A nanobody against the HTH LytTR-type domain of an Emticicia protein: questions and answers

The target is an HTH LytTR-type domain-containing protein from Emticicia, and the binder is a nanobody; each chain is numbered sequentially from its first residue as shown.

Target sequence: MRELFSEEKVSTADRISELLRDFSAEIKIQKVDLINESINWLSPIQQQQSGKSNFKNRFLVKTGNNILFKNIDEIAYFFAEDKIVYLVSVDAKQYIVDYRLEQLETLLNPHVFYRINRKFFIKIDAIQKVKQLSNNRLQLFLKPHFEQEIFISKDKVKEFKAWLDQ

Starting nanobody, the first working design: QVQLVESGGGSVQAGGSLRLSCAASGSFLSPQNGGWYRQAPGKQRELVAAIDVDGFAKYADFVKGRFTISRDNAKNTVYLQMNSLKPEDTAVYYCKARILPPGRPGYLAQYWGQGTQVTVSS

Here is the predicted structure of the unmutated complex.
């Protein structure tokens, strides 16, 4: 069984590549995307499949009359509750965001973020462990901790494992 | 133990105002999120308003600008200012919060209050 933490090594290497350019924080992971900007006009399907282009690196989070930024590395996961979407930061704070989970799927890198079900959209770094259940389902444990049990349905297990192994 | 205590409910005539308070007490590190829910007789509990750690708020559609959720972090209290009250706002109002208990870093626990009755007469 492959260790879940092996993906951190690849992500770290990608971050180092991003930081070697003197671009703003908004485009530090998009250096390759700027070079590939001529490709991004080809089609929306091609852009979505590349996993590199037009993905957000920062989130704007409103706080009263102020606007704050959250970098991708500050994000652990998103969850939906009572028609409200929350951004959970790595320090366990929870922020209301003005996005639906479906919108976030189109804005965030699918190699880094995965839609578990209608309630959860998670970053790979947020996975603490995955437990295989006897009925071929998976139980997911997140950091920061979430109070409810999180399951991956039987029909999505193969796709999820392939996503982890990328 | 963490407890959430609602106050400020009562009876009021249509068009009137009430301010609900939800105070967190007990041993805890910090409150993070707050919200107000309501349950009318024979109906399911429904969200009224939610507020995050930074004070950003969202409201149910039926609020239509009549209610305002706010927080006072120094008092560990979440408020619901209810204006232009209608008879259909009659319900038990519950507060909910997610709070960091002591001794469990990175673990956000959910708590509910016992509820406070709001009655709006025509």
């Amino acid at each position: 069984m492959r260790e879940l933490f092996s993906e951190e090594k690849v992500s770290t290497a990608d971050r180092i590549s991003e930081l070697l350019r003197d671009f703003s924080a908004e485009i530090k992971i998009q250096k390759v995307d700027l070079i590939n900007e001529s490709i991004n006009w080809l089609s929306p399907i091609q852009q979505q499949q590349s996993g590199k282009s037009n993905f957000k690196n920062r989130f704007l989070v409103k706080t009263g009359n102020n606007i704050l930024f959250k970098n991708i590395d500050e994000i652990a996961y998103f969850f939906a509750e009572d028609k409200i979407v929350y951004l959970v930061s790595v320090d366990a704070k929870q922020y209301i965001v003005d996005y639906r989970l479906e919108q976030l799927e189109t804005l965030l890198n699918p190699h880094v973020f995965y839609r578990i079900n209608r309630k959860f959209f998670i970053k790979i770094d947020a996975i603490q462990k995955v437990k295989q259940l006897s009925n071929n389902r998976l139980q997911l444990f997140l950091k920061p901790h979430f109070e409810q049990e999180i399951f991956i349905s039987k029909d999505k297990v193969k796709e999820f494992k392939a996503w982890l192994d990328q | 133990q963490v407890q959430l205590v609602e106050s400020g409910g009562g009876s009021v005539q249509a068009g009137g105002s009430l301010r609900l308070s939800c105070a967190a007490s007990g041993s805890f590190l910090s409150p993070q999120n707050g919200g107000w829910y309501r349950q009318a007789p024979g109906k399911q509990r429904e969200l009224v308003a939610a507020i995050d750690v930074d004070g950003f708020a969202k409201y149910a559609d039926f609020v239509k600008g009549r209610f305002t959720i706010s927080r006072d972090n120094a008092k560990n209290t979440v408020y619901l200012q209810m204006n232009s009250l209608k008879p259909e706002d009659t319900a038990v109002y519950y507060c909910k919060a997610r709070i960091l208990p002591p001794g469990r870093p990175g673990y956000l626990a959910q708590y509910w209050g016992q509820g406070t009755q709001v009655t709006v007469s025509s």

Every structure here is modelled, and every effect on binding is a computed interface score, not a laboratory measurement.

1. What happens when the mutant combines aspartate 52 to asparagine and phenylalanine 56 to histidine, both in CDR2, with tyrosine 107 to threonine in CDR3? Result: the mutant scores far below the working design, which stays unchanged. In the working design, the Asp52 side chain hydrogen-bonds to the backbone of the target's Ile96 and packs against Tyr95 and Ile96. Asn52 keeps the packing but loses the hydrogen bond. His56 gives up Phe56's contact with target Lys62, though it gains hydrogen bonds to Asp98 and to the backbone of Ile96. Thr107 still rests on His145. Elsewhere, the binder's Arg98 loses its salt bridge with Glu147, and this lost charge pairing may be part of the cost.

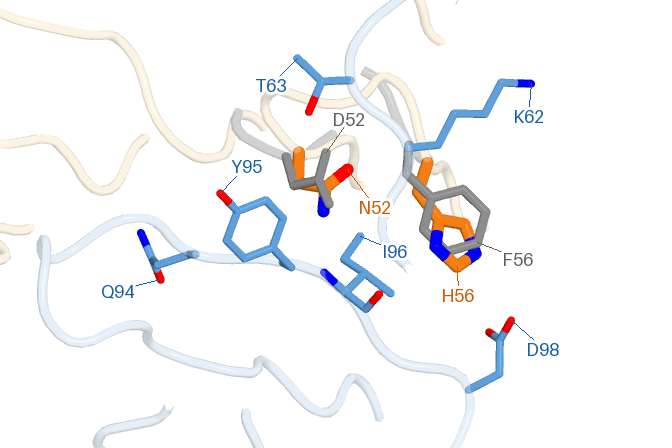
Phenylalanine 56 to histidine and aspartate 52 to asparagine, near target residues Lys62, Thr63, Gln94, Tyr95, Ile96 and Asp98; the old side chains are gray, the new ones orange and the target's residues blue. In every panel, a dashed line is a polar contact in that particular model; the text goes by what most predictions agree on, which may be fewer bonds.

2. Can CDR2 take aspartate 52 to tyrosine and lysine 58 to arginine while CDR3 takes tyrosine 107 to tryptophan? Result: this mutant is strongly disfavored by the calculation, and the working design is kept. The model gives no reliable placement for the mutant, so its new contacts cannot be described. What is at stake is clearer: Asp52 bonds to the backbone of target Ile96, Lys58 forms a salt bridge with Asp98 and packs on Ile84 and Ile96, and Tyr107 lies against His145. Arginine keeps lysine's positive charge, whereas the mutations at 52 and 107 both add bulk, which may be hard to fit.

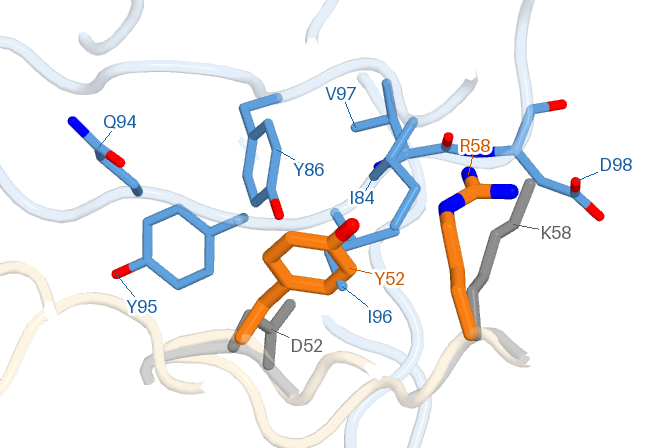
Lysine 58 to arginine and aspartate 52 to tyrosine, with the mutant laid onto the earlier design's pose, near target residues Ile84, Tyr86, Gln94, Tyr95, Ile96, Val97 and Asp98.

3. How does the design respond to isoleucine 51 to glycine and valine 53 to serine in CDR2, together with tyrosine 107 to methionine in CDR3? Result: the mutant is predicted to destabilize the complex, so the working design does not change. Residue 51 touches the target's Ile96 only slightly before and after. Val53 packs on Tyr95; Ser53 moves to Lys93 and forms hydrogen bonds with the backbone of Gln94. Met107 keeps the contact with His145. The binder's Leu108 loses its packing on Gln94, while Gln32, Asn33 and Arg98 each pick up a new contact. With gains and losses this mixed, the contacts do not explain the lower score.

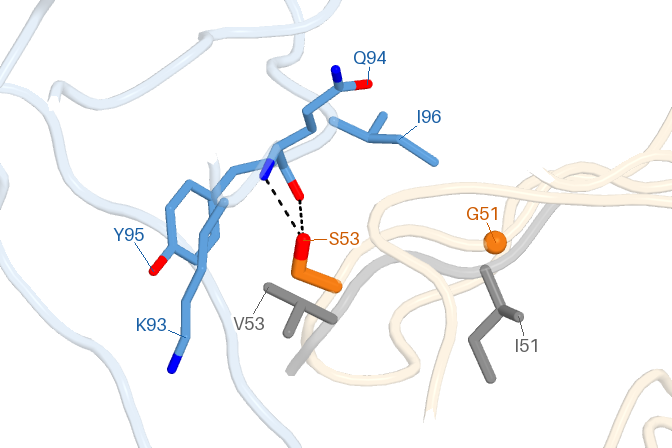
Valine 53 to serine and isoleucine 51 to glycine, near target residues Lys93, Gln94, Tyr95 and Ile96.

4. What if alanine 50 to glutamate, in CDR2, is paired with leucine 108 to lysine, in CDR3? Result: the working design is far superior by the score and remains in place. Ala50 is a small residue that only grazes the target's Ile84, Tyr86 and Ile96, while Leu108 packs on Gln94. The mutant's placement is too uncertain for its contacts to be read. A plausible reason is that both mutations put a charge where an uncharged, nonpolar side chain had been, but the two effects cannot be separated.

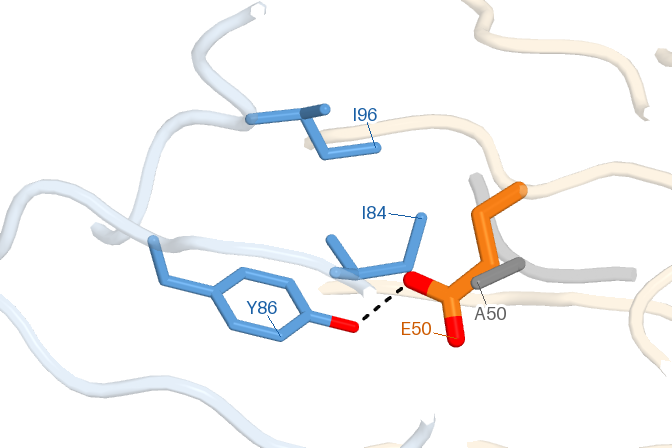
Alanine 50 to glutamate, near target residues Ile84, Tyr86 and Ile96.

5. Does the interface accept aspartate 52 to serine in CDR2 along with arginine 98 to tyrosine in CDR3? Result: the calculation strongly disfavors the pair, and the working design carries on as before. Arg98 packs on the target's Phe79 and forms salt bridges with Glu81 and Glu147. Tyr98 still packs on Phe79, adds Gln94 and makes a hydrogen bond to Glu81, but contact with Glu147 is gone. Ser52 keeps only packing on Ile96, without Asp52's hydrogen bond to that residue's backbone. The likely weakness is that neutral tyrosine cannot supply the positive charge that two glutamates attract, though the change at 52 may contribute as well.

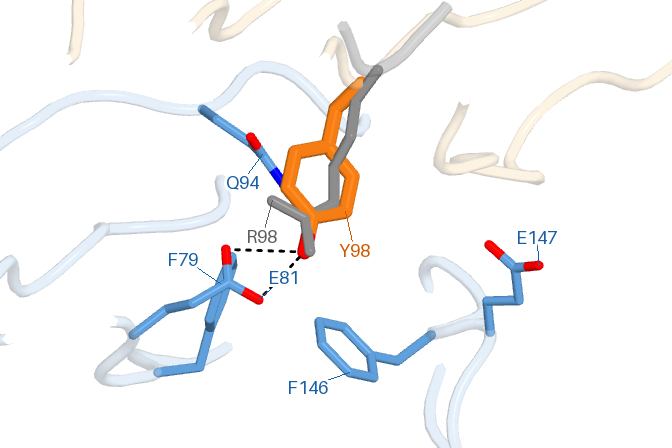
Arginine 98 to tyrosine, near target residues Phe79, Glu81, Gln94, Phe146 and Glu147.

6. What follows from aspartate 54 to alanine in CDR2, with glycine 106 to leucine and leucine 108 to phenylalanine in CDR3? Result: the mutant is predicted to stabilize the complex and becomes the working design. The nanobody's pose shifts. Leu106 packs on the target's Asp91, Ala92 and Pro144, which Gly106 could not do, and keeps the backbone hydrogen bond with His145. Phe108 reaches Val88, Ala92 and Pro144 as well as Gln94, the only one of these that Leu108 packs on. Ala54 retains Tyr95 but drops Thr63. The larger nonpolar side chains in CDR3 probably help by covering more of the target, although no single mutation can be credited.

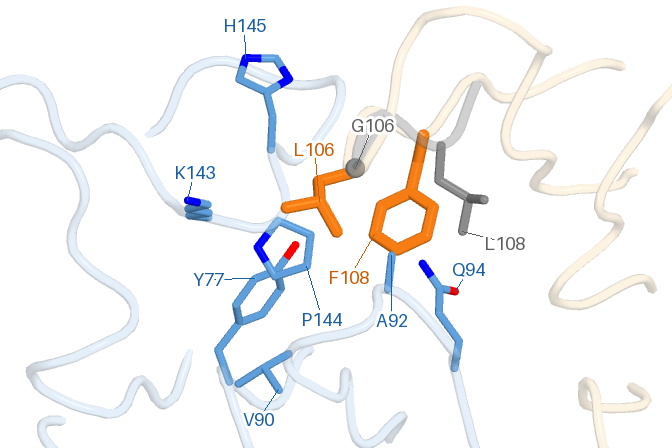
Leucine 108 to phenylalanine and glycine 106 to leucine, near target residues Tyr77, Val90, Ala92, Gln94, Lys143, Pro144 and His145.

7. Is a change of charge tolerated at asparagine 33 to aspartate, in CDR1, when arginine 98 to lysine, in CDR3, comes with it? Result: the mutant scores below the working design and is not carried forward. Asn33 packs on the target's Tyr86 and hydrogen-bonds to Gln94; Asp33 merely packs on Gln94. Lys98 holds the salt bridge with Glu81 and gains a hydrogen bond to Gln94, but loses the one with Glu147 and the packing on Phe79 and Phe146. The pose shifts too, and Phe108 leaves Val88. Lysine has the right charge, so the lost reach to Glu147 may matter more than charge alone.

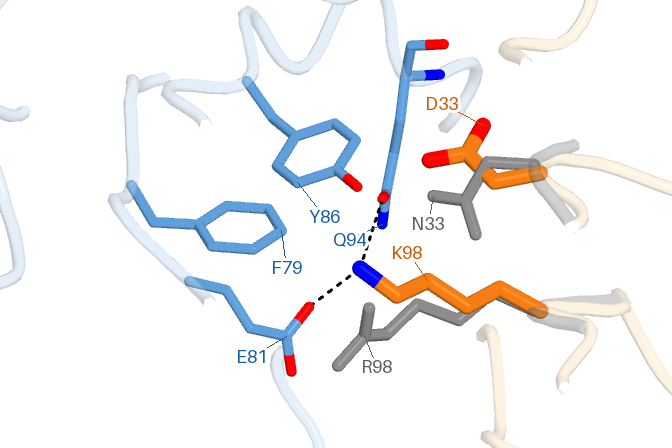
Arginine 98 to lysine and asparagine 33 to aspartate, with the old binder laid onto the new pose, near target residues Phe79, Glu81, Tyr86 and Gln94.

8. What is the effect of trimming two side chains, phenylalanine 56 to alanine in CDR2 and leucine 100 to threonine in CDR3? Result: the mutant is favored by the calculation and is the new working design. On paper it gives up contact: Phe56 packs on the target's Ile96, which Ala56 hardly reaches, and Leu100 packs on Ala92, whereas Thr100 has no steady partner. Meanwhile Ala54 gains a backbone hydrogen bond with Gly64, and Phe108 trades Val88 and Ala92 for Phe146. The contacts do not clearly account for the improvement, and the two mutations are not separated.

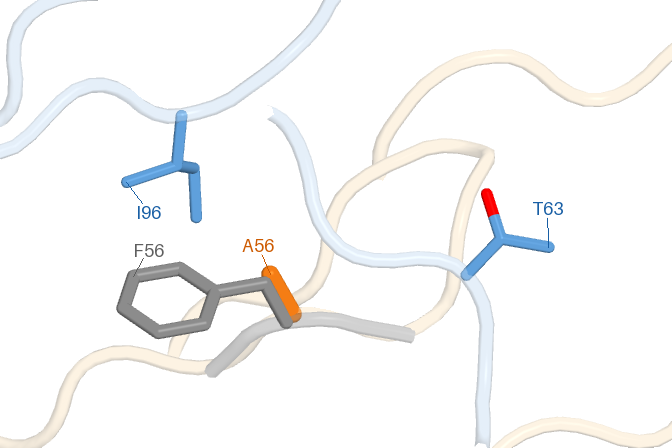
Phenylalanine 56 to alanine, near target residues Thr63 and Ile96.

9. Can the binder absorb asparagine 33 to serine in CDR1 plus arginine 98 to glycine and leucine 106 to tyrosine in CDR3? Result: by the score this mutant is far inferior, and the working design stands. Arg98 bridges the target's Glu81 and Glu147 and packs on Phe79; Gly98 has no steady contact at all. Ser33 keeps the hydrogen bond to Gln94 but not the packing on Tyr86. Tyr106 keeps the backbone bond with His145 yet loses Leu106's packing on Asp91. Removing a positive side chain that faces two acidic residues is the most obvious loss, though the other mutations may add to it.

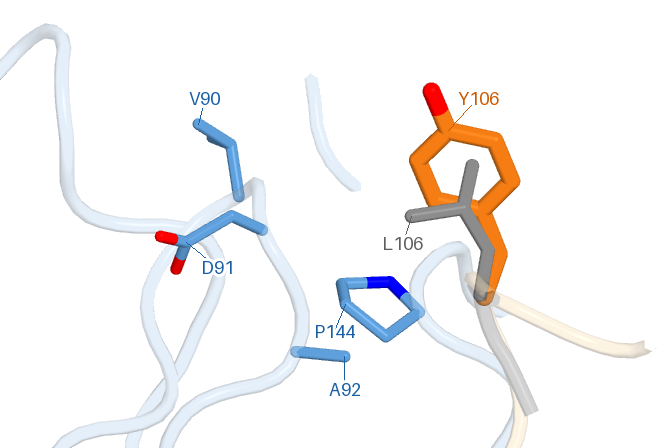
Leucine 106 to tyrosine, near target residues Val90, Asp91, Ala92 and Pro144.

10. How do two neighboring CDR3 mutations, tyrosine 107 to methionine and phenylalanine 108 to arginine, fare together? Result: they are predicted to destabilize the complex, leaving the working design as it is. Met107 still packs on the target's His145. Phe108 packs on Gln94 and Phe146, while Arg108 turns to Ala92, packing there and hydrogen-bonding to its backbone. Backbone hydrogen bonds made by the binder's Val53, Ala54 and Leu106 disappear as well. A charged, flexible arginine is probably a poor stand-in for an aromatic ring here.

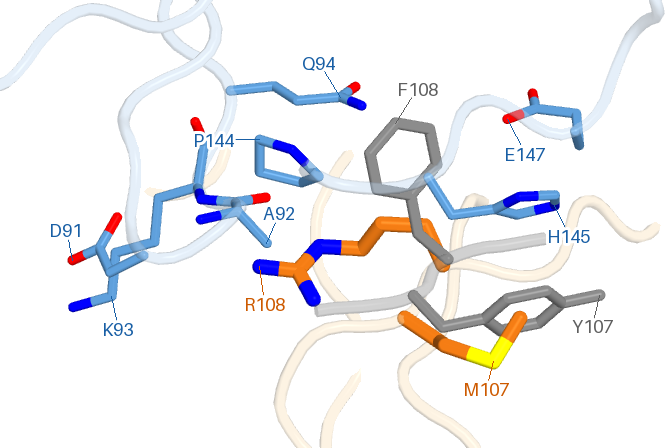
Phenylalanine 108 to arginine and tyrosine 107 to methionine, near target residues Asp91, Ala92, Lys93, Gln94, Pro144, His145 and Glu147.

11. What remains of the CDR2 tip after valine 53 to glycine and alanine 54 to glycine? Result: the score is essentially unchanged, and the working design is retained. Val53 packs on the target's Tyr95 and shares a backbone hydrogen bond with Gln94; Gly53 scarcely touches Gln94. Ala54 packs on Thr63 and Tyr95, and Gly54 loses both contacts but preserves the backbone bond with Gly64. These small side chains seem to contribute little to the computed result.

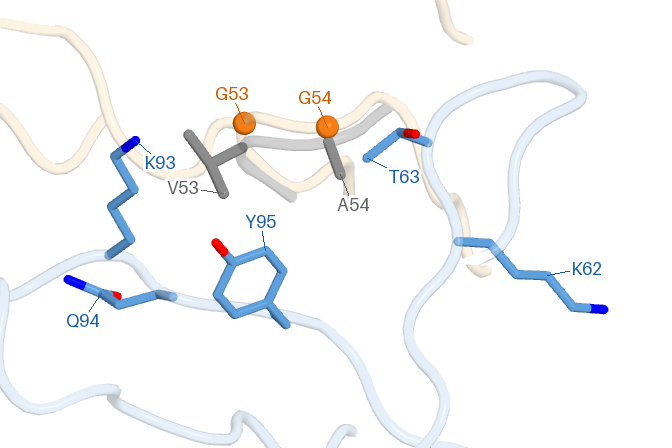
Alanine 54 to glycine and valine 53 to glycine, near target residues Lys62, Thr63, Lys93, Gln94 and Tyr95.

12. What if alanine 54 to glycine, in CDR2, is instead joined by proline 31 to isoleucine, in CDR1? Result: the mutant is superior by the score and replaces the working design. Neither Pro31 nor Ile31 has a steady contact with the target. Gly54 again keeps its backbone hydrogen bond with Gly64 while losing the packing on Thr63 and Tyr95, and Ala56 now packs on Lys62. That single new contact hardly explains the gain, and the benefit cannot be assigned to either mutation.

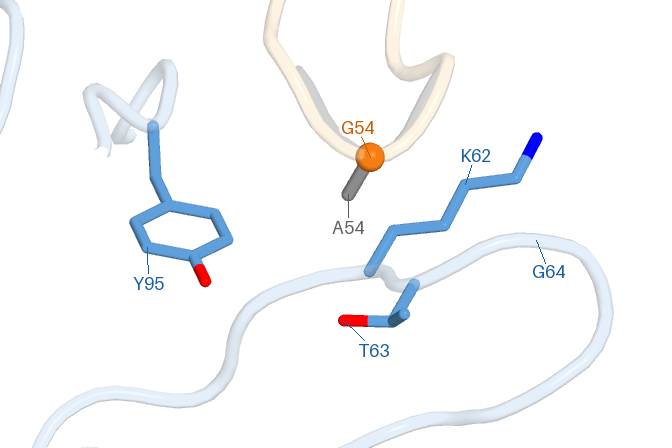
Alanine 54 to glycine, near target residues Lys62, Thr63, Gly64 and Tyr95.

13. Do glycine 54 to asparagine, in CDR2, and phenylalanine 108 to aspartate, in CDR3, suit the site? Result: the mutant scores far below the working design, which is kept. Asn54 actually gains contacts: it packs on the target's Lys62, Thr63 and Tyr95, and hydrogen-bonds to Thr63 and to the backbone of Lys62. Phe108, however, packs on Gln94, His145 and Phe146, and Asp108 makes only faint contact in that area. Arg98 also leaves Phe79. The small, charged aspartate probably cannot replace the broad aromatic surface, and the new bonds at 54 do not make up for the overall loss.

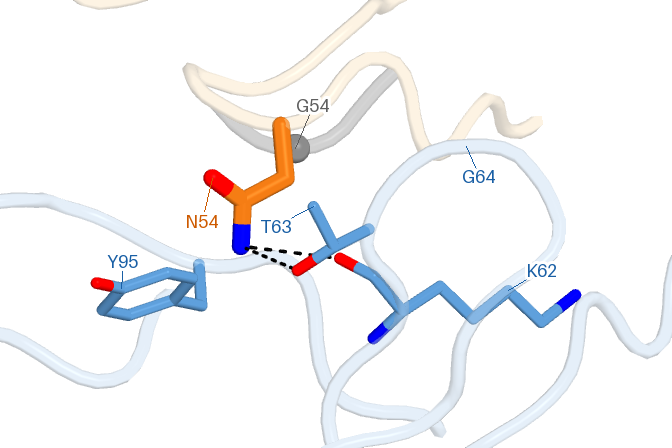
Glycine 54 to asparagine, near target residues Lys62, Thr63, Gly64 and Tyr95.

14. Does CDR3 depend on the groups altered by lysine 96 to glycine, tyrosine 107 to phenylalanine and alanine 109 to tyrosine? Result: the calculation sees practically no difference, so the working design stays. Lys96 forms a salt bridge with the target's Glu81, and Gly96 has no steady contact. Phe107 packs on His145 just as Tyr107 does, and residue 109 only brushes Glu147 in either form. Tyr37 loses its packing on Asp82. The missing salt bridge may cost little because Arg98 also pairs with Glu81, but a small loss could be masked by the other mutations.

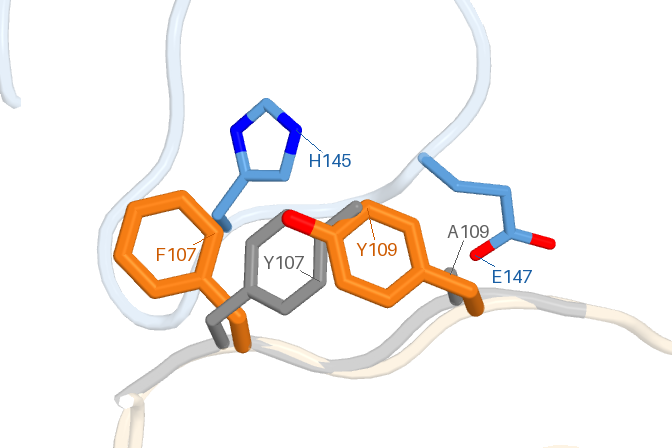
Tyrosine 107 to phenylalanine and alanine 109 to tyrosine, near target residues His145 and Glu147.

15. What do valine 53 to leucine, in CDR2, and proline 105 to arginine, in CDR3, change? Result: the mutant scores level with the working design and does not replace it. Leu53 keeps Val53's packing on the target's Lys93 and Tyr95 and its backbone hydrogen bond with Gln94. Arg105, like Pro105, only skims Asp91 and Ala92. Elsewhere, Gln32 gains a hydrogen bond to the backbone of Gln94 and Phe108 touches Pro144, while Leu106 loses its backbone bond with His145. These modest gains and losses may simply offset each other.

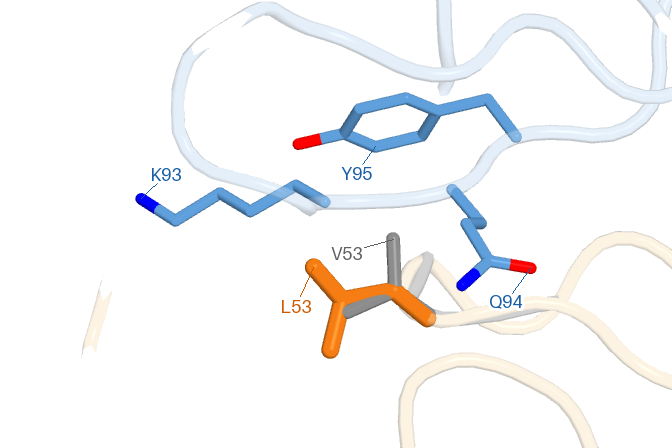
Valine 53 to leucine, with the old binder laid onto the new pose, near target residues Lys93, Gln94 and Tyr95.

The overall best is therefore the mutant from question 12, which scores far above the starting nanobody. It differs from the start by isoleucine at 31, glycine at 54, alanine at 56, threonine at 100, leucine at 106 and phenylalanine at 108.

Final nanobody: QVQLVESGGGSVQAGGSLRLSCAASGSFLSIQNGGWYRQAPGKQRELVAAIDVGGAAKYADFVKGRFTISRDNAKNTVYLQMNSLKPEDTAVYYCKARITPPGRPLYFAQYWGQGTQVTVSS

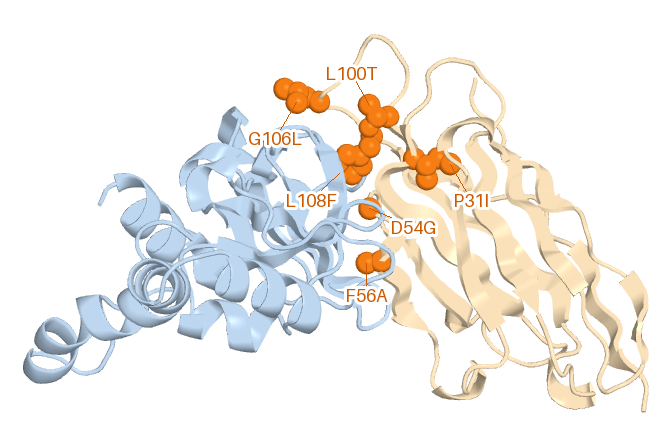
The whole final complex, with the target pale blue, the binder pale orange and the side chains that differ from the start shown as orange spheres.

What does this target want from a binder? Because every mutant combines mutations, the lessons are tendencies. The predictions favor a positive, long-reaching arginine at 98, facing the target's Glu81 and Glu147; tyrosine, lysine and glycine there all appear in mutants that score lower. At 108 they favor a large aromatic side chain against Gln94, His145 and Phe146, and every mutant with a charged residue there loses ground. Leucine at 106 arrives with a gain, while tyrosine there belongs to a poor combination. At 107, an aromatic ring of tyrosine's size suits His145: phenylalanine is tolerated, whereas threonine, methionine and tryptophan occur only in weaker mutants.

In CDR2, the predictions favor keeping Asp52, whose side chain bonds to the backbone of Ile96; asparagine, tyrosine and serine all come with large losses. Lys58, paired with Asp98, looks worth keeping, though its one replacement is tested only beside a mutation at 52. Small residues at 54 and 56 accompany the gains, and position 53 appears tolerant. In CDR1, Asn33 is best left to contact Tyr86 and Gln94. What to avoid, then, is charge at 108, loss of Arg98's reach and changes to Asp52. It is also unwise to count contacts alone, since some mutants gain contacts and still score worse, while others lose them and score better.